Side-chain swaps in a minibinder against a Nevskia YciI family protein

The target is a YciI family protein from Nevskia.

Target sequence: MKHFLVESTYLVPLATLETVRGAHRVYLQAGIDQGMVLCAGPQASGVGGVILVRGDSQETIEAFFASDPYVREGFARYRYVEFKPVLHAPLLADWTGAA

Starting minibinder: MRFARAYDRIRRLVGEGDFDGALHVLLFIGAYELALGPEISPEDEARFERELDQGGRALAEMPPATRRRVLRRQVEALEEMARRRQ

A model of the two together, with the target as the first chain:
Amino acid sequence: MKHFLVESTYLVPLATLETVRGAHRVYLQAGIDQGMVLCAGPQASGVGGVILVRGDSQETIEAFFASDPYVREGFARYRYVEFKPVLHAPLLADWTGAA
Amino acid sequence: MRFARAYDRIRRLVGEGDFDGALHVLLFIGAYELALGPEISPEDEARFERELDQGGRALAEMPPATRRRVLRRQVEALEEMARRRQ
């Protein structure tokens, strides 16, 4: 089990992004329901978003996000930073430990 | 004058034959006008310039077919935005 910070960069105006934001959030909710996505949200600056996610490999995570409306429409570009969650709040032990 | 620098950018891009780049700038103007109306704040203008630069750099890196697809999707999004205001 590998853990990633996914950083998105918006390539279109926020108003344009909003035309697919509902579908994007539904797609991410499915990832949350599967235990893959921990949380996601827009950056305060408005330039993009952040998603915390886990999976078998970066290839698996990229395949999941290929169908994300933001990526599919070309409205955002995603980059992937793998990390090891060696320090975490006790609440997150299951997600970070991948029992 | 609203979007004066963006219109100057369009003129330059057309003169250089970069019609995809010019369309991209026009689509940004259209999205902002539909979302915020004819008056925009200095903060909104600064955001416009940042977003335009960011999207423009990404567009320039795309293969031509990908560029055209992304621009088509932006046109469709703009059409949807216009419909919602009716």

All structures and rankings here are computed predictions, and none is a laboratory measurement of binding.

The first design, M81R, ranks better than the starting sequence. M81, on binder helix 4, lies against target A15 and T19. Arginine keeps the T19 contact and trades A15 for a hydrogen bond to target T16, suggesting that a long chain with a polar tip suits this threonine-bearing helix. Binder helix 3 also resettles, with Q54 reaching target V47 and L59 reaching target L11. This design becomes the template, the best so far and the basis for further swaps.

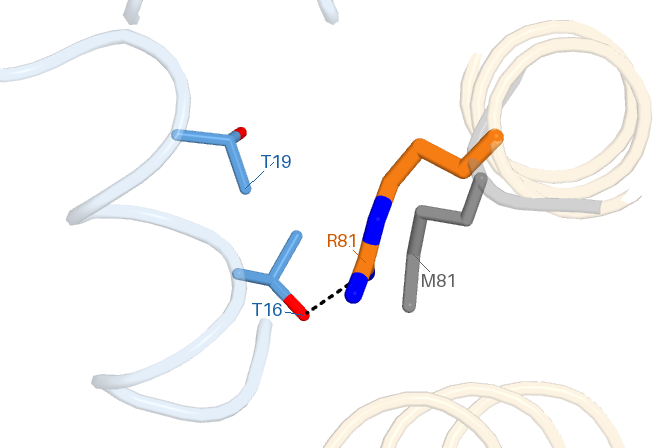
M81R beside target T16 and T19, with the old side chain gray, the new one orange and target residues blue. Throughout, dashed lines are the polar contacts of just the one model drawn; only those that persist from model to model count as bonds in the text.

F28I ranks far worse than the template. F28, on binder helix 2, covers the target's nonpolar L11, V12 and P13 loop, and with isoleucine the model cannot place the binder reliably. A shorter, branched chain probably cannot replace the broad face of the ring.

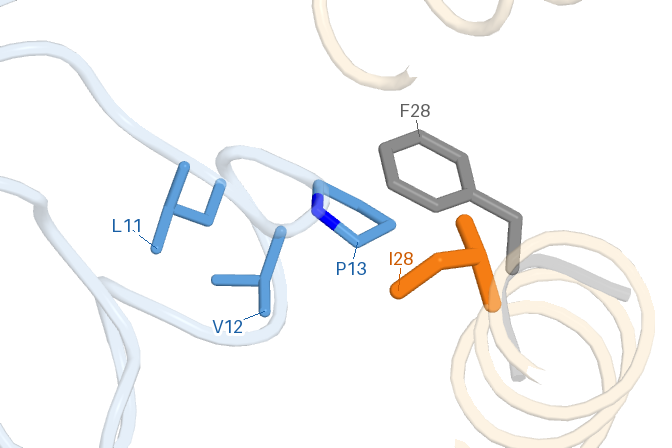
F28I with target L11, V12 and P13.

A31L/E51M also ranks far worse. A31 on binder helix 2 sits against target P13, while E51 on helix 3 only grazes P13 and L14. The variant has no dependable binding position. Leucine may crowd a site that fits a methyl group, but the two swaps cannot be separated.

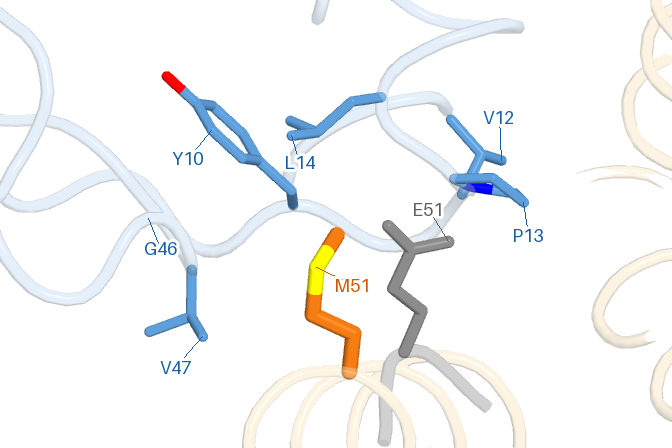
E51M with target Y10, V12, P13, L14, G46 and V47.

With A31G/R81Y, the ranking falls far below the template. Glycine leaves only a faint touch on target P13 and A15. Tyrosine rests on target A15 and E18, giving up arginine's T16 hydrogen bond and T19 contact. The binder shifts, and its Q54 loses target V47. Either the missing methyl or the rigid ring could be responsible.

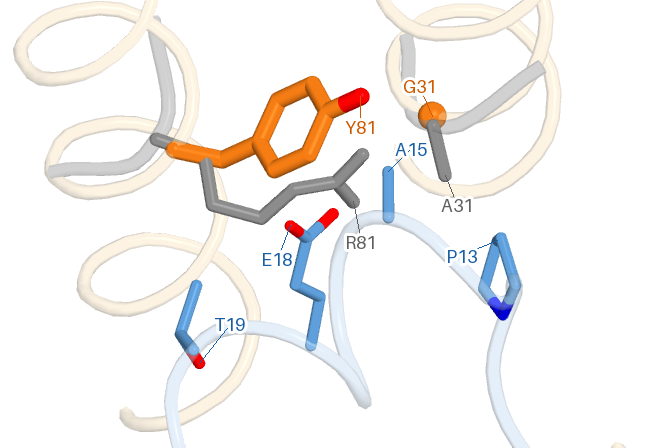
R81Y and A31G with target P13, A15, E18 and T19.

E51D/V70A ranks worse. The shorter aspartate loses the light contact with target P13 and L14, while alanine on binder helix 4 still meets target G74, as valine does. Binder H24 gains a hydrogen bond to the target L11 backbone, but Q54 loses those to the Y10 and V47 backbones. These indirect losses may matter more than the small local changes.

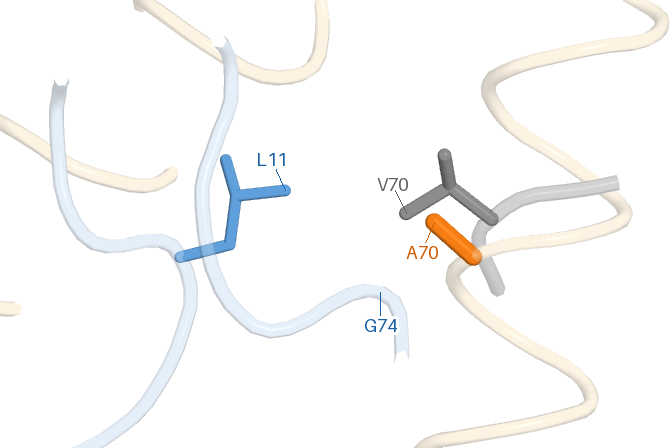
V70A with target L11 and G74.

L59I/E61I, a pair on binder helix 3, ranks worse too. Isoleucine at 59 preserves the contact with target L11, but at 61 it replaces a salt bridge to target R77 with a glancing touch. The bridge between binder R73 and target E73 also disappears. Lost charge pairing is a plausible cost, apparently not repaid by new hydrogen bonds from binder H24 and A31.

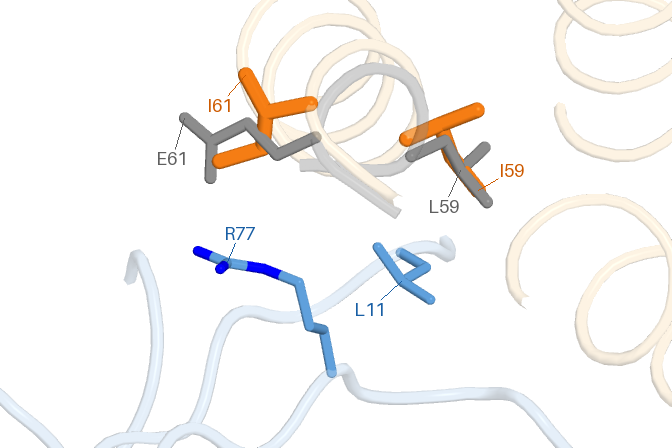
E61I and L59I with target L11 and R77.

For Q54G/V75R, the result is a far worse rank. Binder Q54 hydrogen-bonds to the backbones of target Y10 and V47, whereas V75 on helix 4 makes no lasting contact. The variant cannot be docked with confidence. Glycine removes the bonding amide and tends to loosen helices, making it the likelier cause, though neither swap is tested alone.

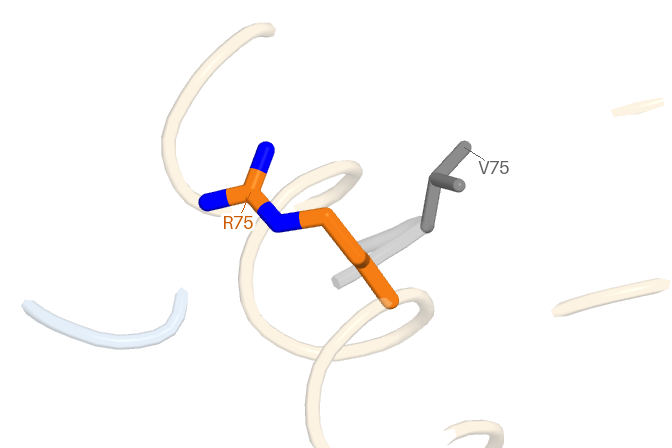
V75R, with no target residue near enough to draw.

A35K/R81H ranks far worse, and its placement is uncertain. A35 on binder helix 2 only brushes target A15, and lysine adds length and charge there. Histidine at 81 may be too short to reproduce arginine's contacts with target T16 and T19. Either change could account for the drop.

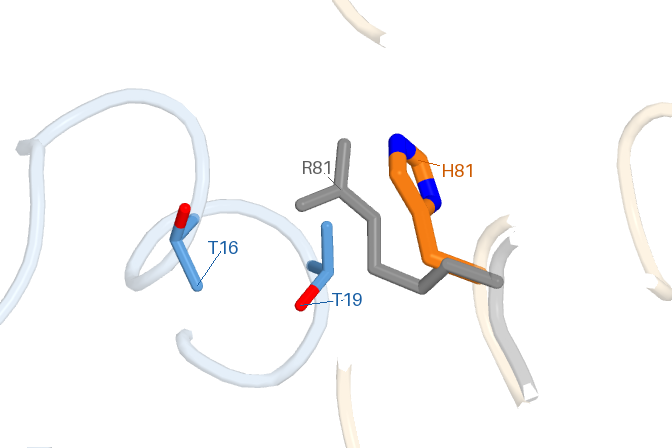
R81H with target T16 and T19.

F28I/M62N comes out far worse, again without a reliable docking. Binder M62, in the loop after helix 3, lies against target L11 and R77, and asparagine is shorter and more polar. Because F28I alone already causes a large drop, this design says little about position 62.

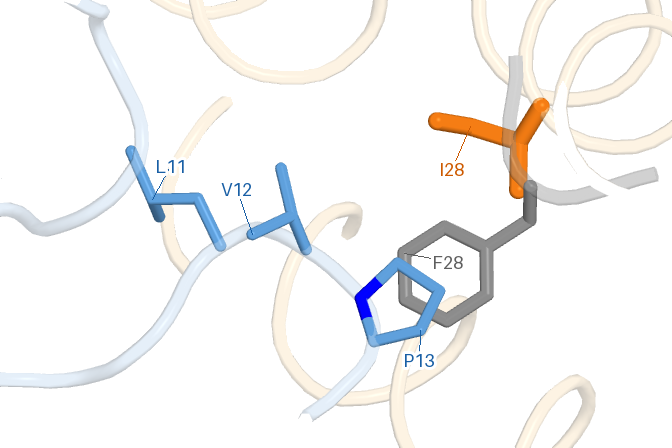
F28I alongside target L11, V12 and P13.

A58H/M62L ranks far worse as well. In the template, A58 on binder helix 3 fits against target T9, and M62 spans L11 and R77. The model finds no convincing arrangement for the variant. Histidine may be too bulky beside the target strand, or leucine may lack methionine's reach.

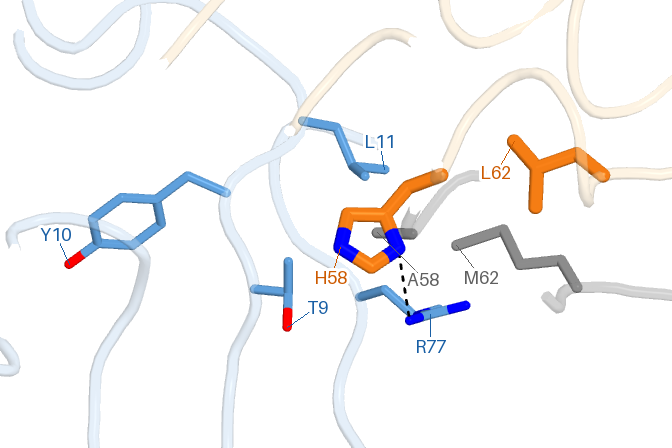
A58H and M62L with target T9, Y10, L11 and R77.

Q74M on its own ranks far worse. Q74 on binder helix 4 contacts target V12 and F75 and hydrogen-bonds to the backbone of G74. Methionine is similar in size but cannot donate that bond, and the complex is no longer confidently predicted. The amide therefore appears important even between nonpolar neighbors.

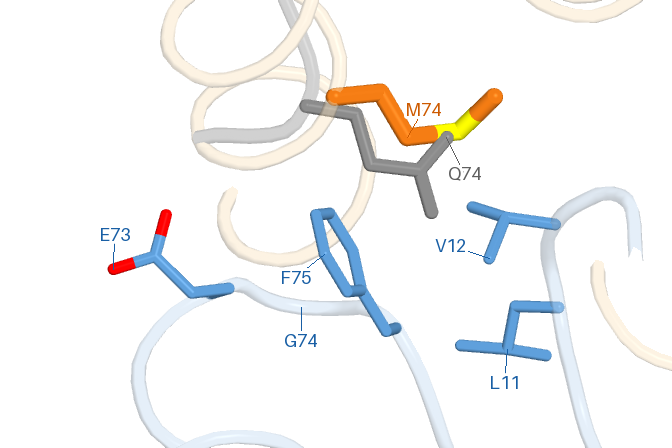
Q74M with target L11, V12, E73, G74 and F75.

A58S/L59S drops far below the template. Binder A58 and L59 rest on target T9 and L11, respectively, but neither serine holds a contact, and the binder adopts a different position. This face of helix 3 seems to need nonpolar packing that small hydroxyl side chains do not supply.

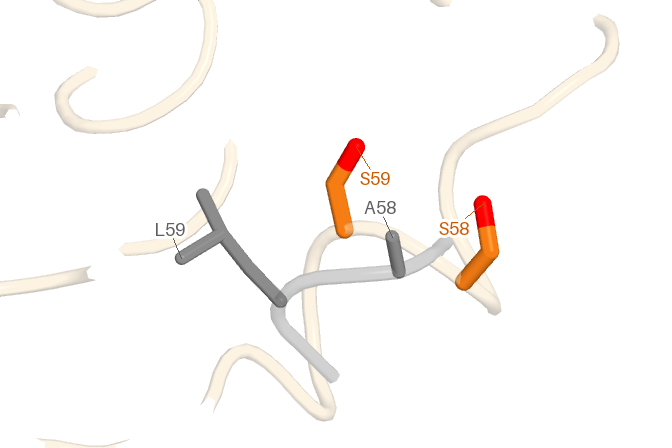
A58S and L59S, with no target residue near enough to draw.

V70A/A77H ranks better. On binder helix 4, position 70 still meets target G74, while histidine keeps alanine's contact with target F75 and adds a hydrogen bond to T19. Binder H24 and R69 gain bonds to the backbones of target L11 and R72, although Q54 loses its bond to Y10. A ring that both packs and hydrogen-bonds plausibly suits the F75 and T19 site, but A77H is not tested alone. Both swaps join M81R in the new template.

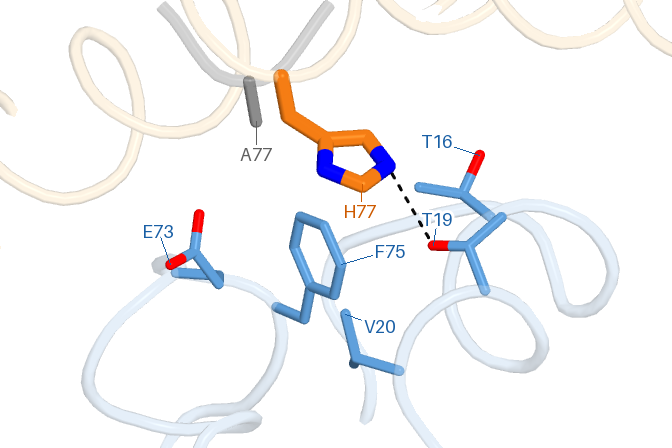
A77H with target T16, T19, V20, E73 and F75.

F28R ranks far worse than this new template. The ring covering target L11, V12 and P13 gives way to a flexible, charged chain, and no trustworthy complex emerges. As with isoleucine, losing the flat nonpolar surface is the likely explanation.

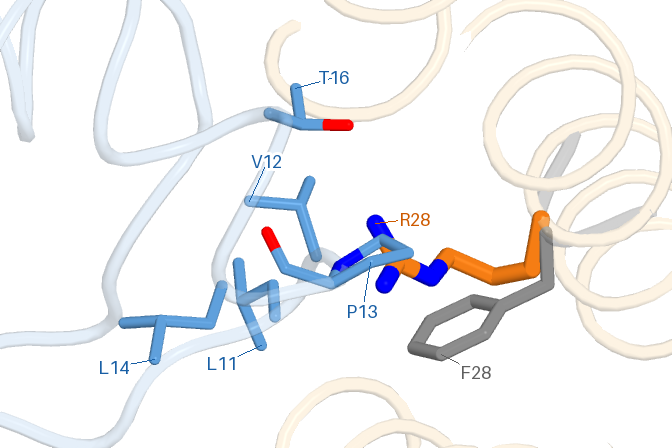
F28R with target L11, V12, P13, L14 and T16.

M62D yields a far worse rank. Methionine's contacts with target L11 and R77 vanish, and the binder docks differently. Although aspartate could in principle pair with R77, it forms no stable contact. This loop position appears to need length and nonpolar surface more than a complementary charge.

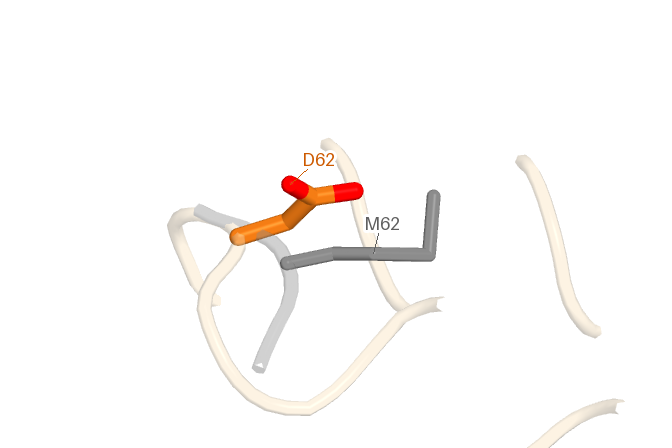
M62D, with no target residue near enough to draw.

G55A/Q74M ranks far worse. Alanine on binder helix 3 turns a slight touch on target Y10 and L11 into packing against L11. Methionine contacts target L11 and V12 but loses F75 and the G74 hydrogen bond, and binder R69 loses its bond to target R72. The extra nonpolar contact apparently does not compensate, consistent with the earlier result for Q74M alone.

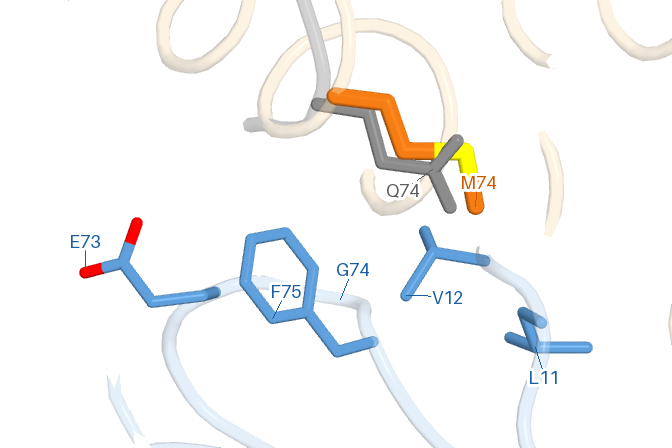
Q74M alongside target L11, V12, E73, G74 and F75.

With A31I/E61H, the design ranks far worse and has no well-defined docking. Isoleucine brings branched bulk to the close fit against target P13, and histidine removes the negative charge that pairs with target R77. Both are plausible costs, and their shares are unresolved.

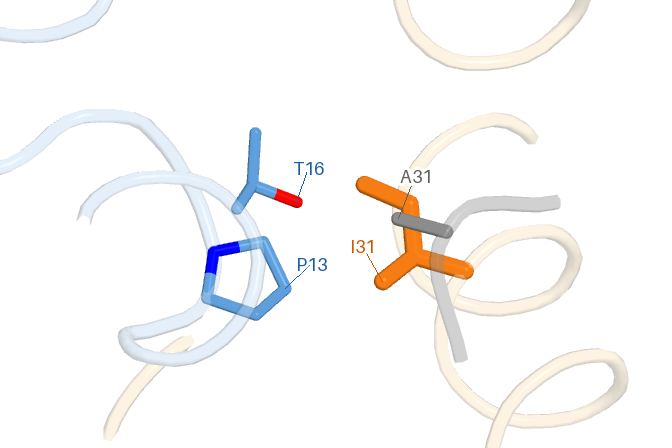
A31I with target P13 and T16.

F28M/E51K ranks far worse, with the binder's position again in doubt. Methionine stays nonpolar but offers no ring to target L11, V12 and P13, while lysine reverses the charge near P13 and L14. The result agrees with the other swaps at 28, although E51K may contribute.

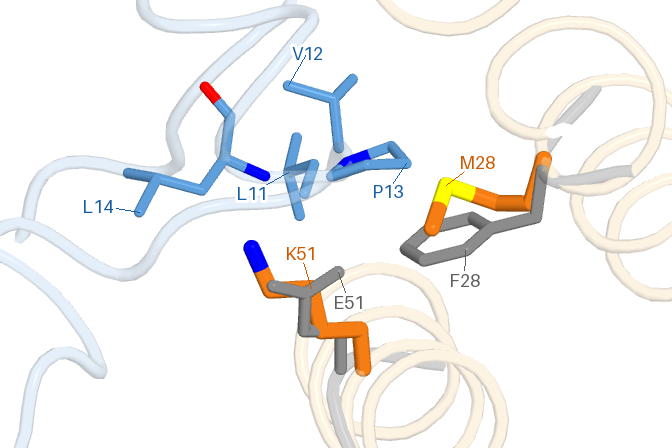
F28M and E51K with target L11, V12, P13 and L14.

The best design overall carries V70A/A77H/M81R. It ranks far better than the starting sequence, and its interface is predicted with confidence.

Final minibinder: MRFARAYDRIRRLVGEGDFDGALHVLLFIGAYELALGPEISPEDEARFERELDQGGRALAEMPPATRRRALRRQVEHLEERARRRQ

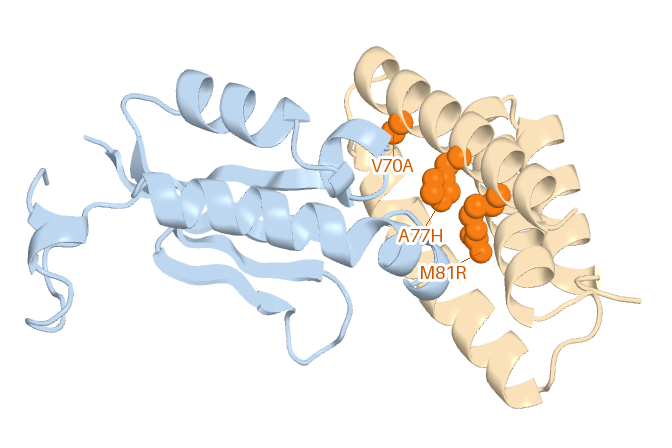
The final complex, with the target pale blue, the binder pale orange and side chains that differ from the start as orange spheres.

The predictions favor close nonpolar cover of the target's L11, V12 and P13 loop, supplied by the binder's aromatic F28 together with A31, Y32, L59 and the long M62, with a small A58 against target T9. Around this core, they favor polar groups that reach specific partners. Binder Q74 bonds to the target G74 backbone, while H24, Q54 and R69 bond to the backbones of L11, V47 and R72. Binder E61 and R73 pair with target R77 and E73. On helix 4, R81 and H77 bond to target T16 and T19, and alanine suffices at 70 alongside H77.

Single swaps argue most clearly against replacing the ring at binder position 28, putting a short acid at 62 or removing the amide at 74. Paired swaps suggest, less firmly, avoiding size changes at 31, bulk at 58, serines at 58 and 59, glycine at 54, loss of the acid at 61 and rings at 81.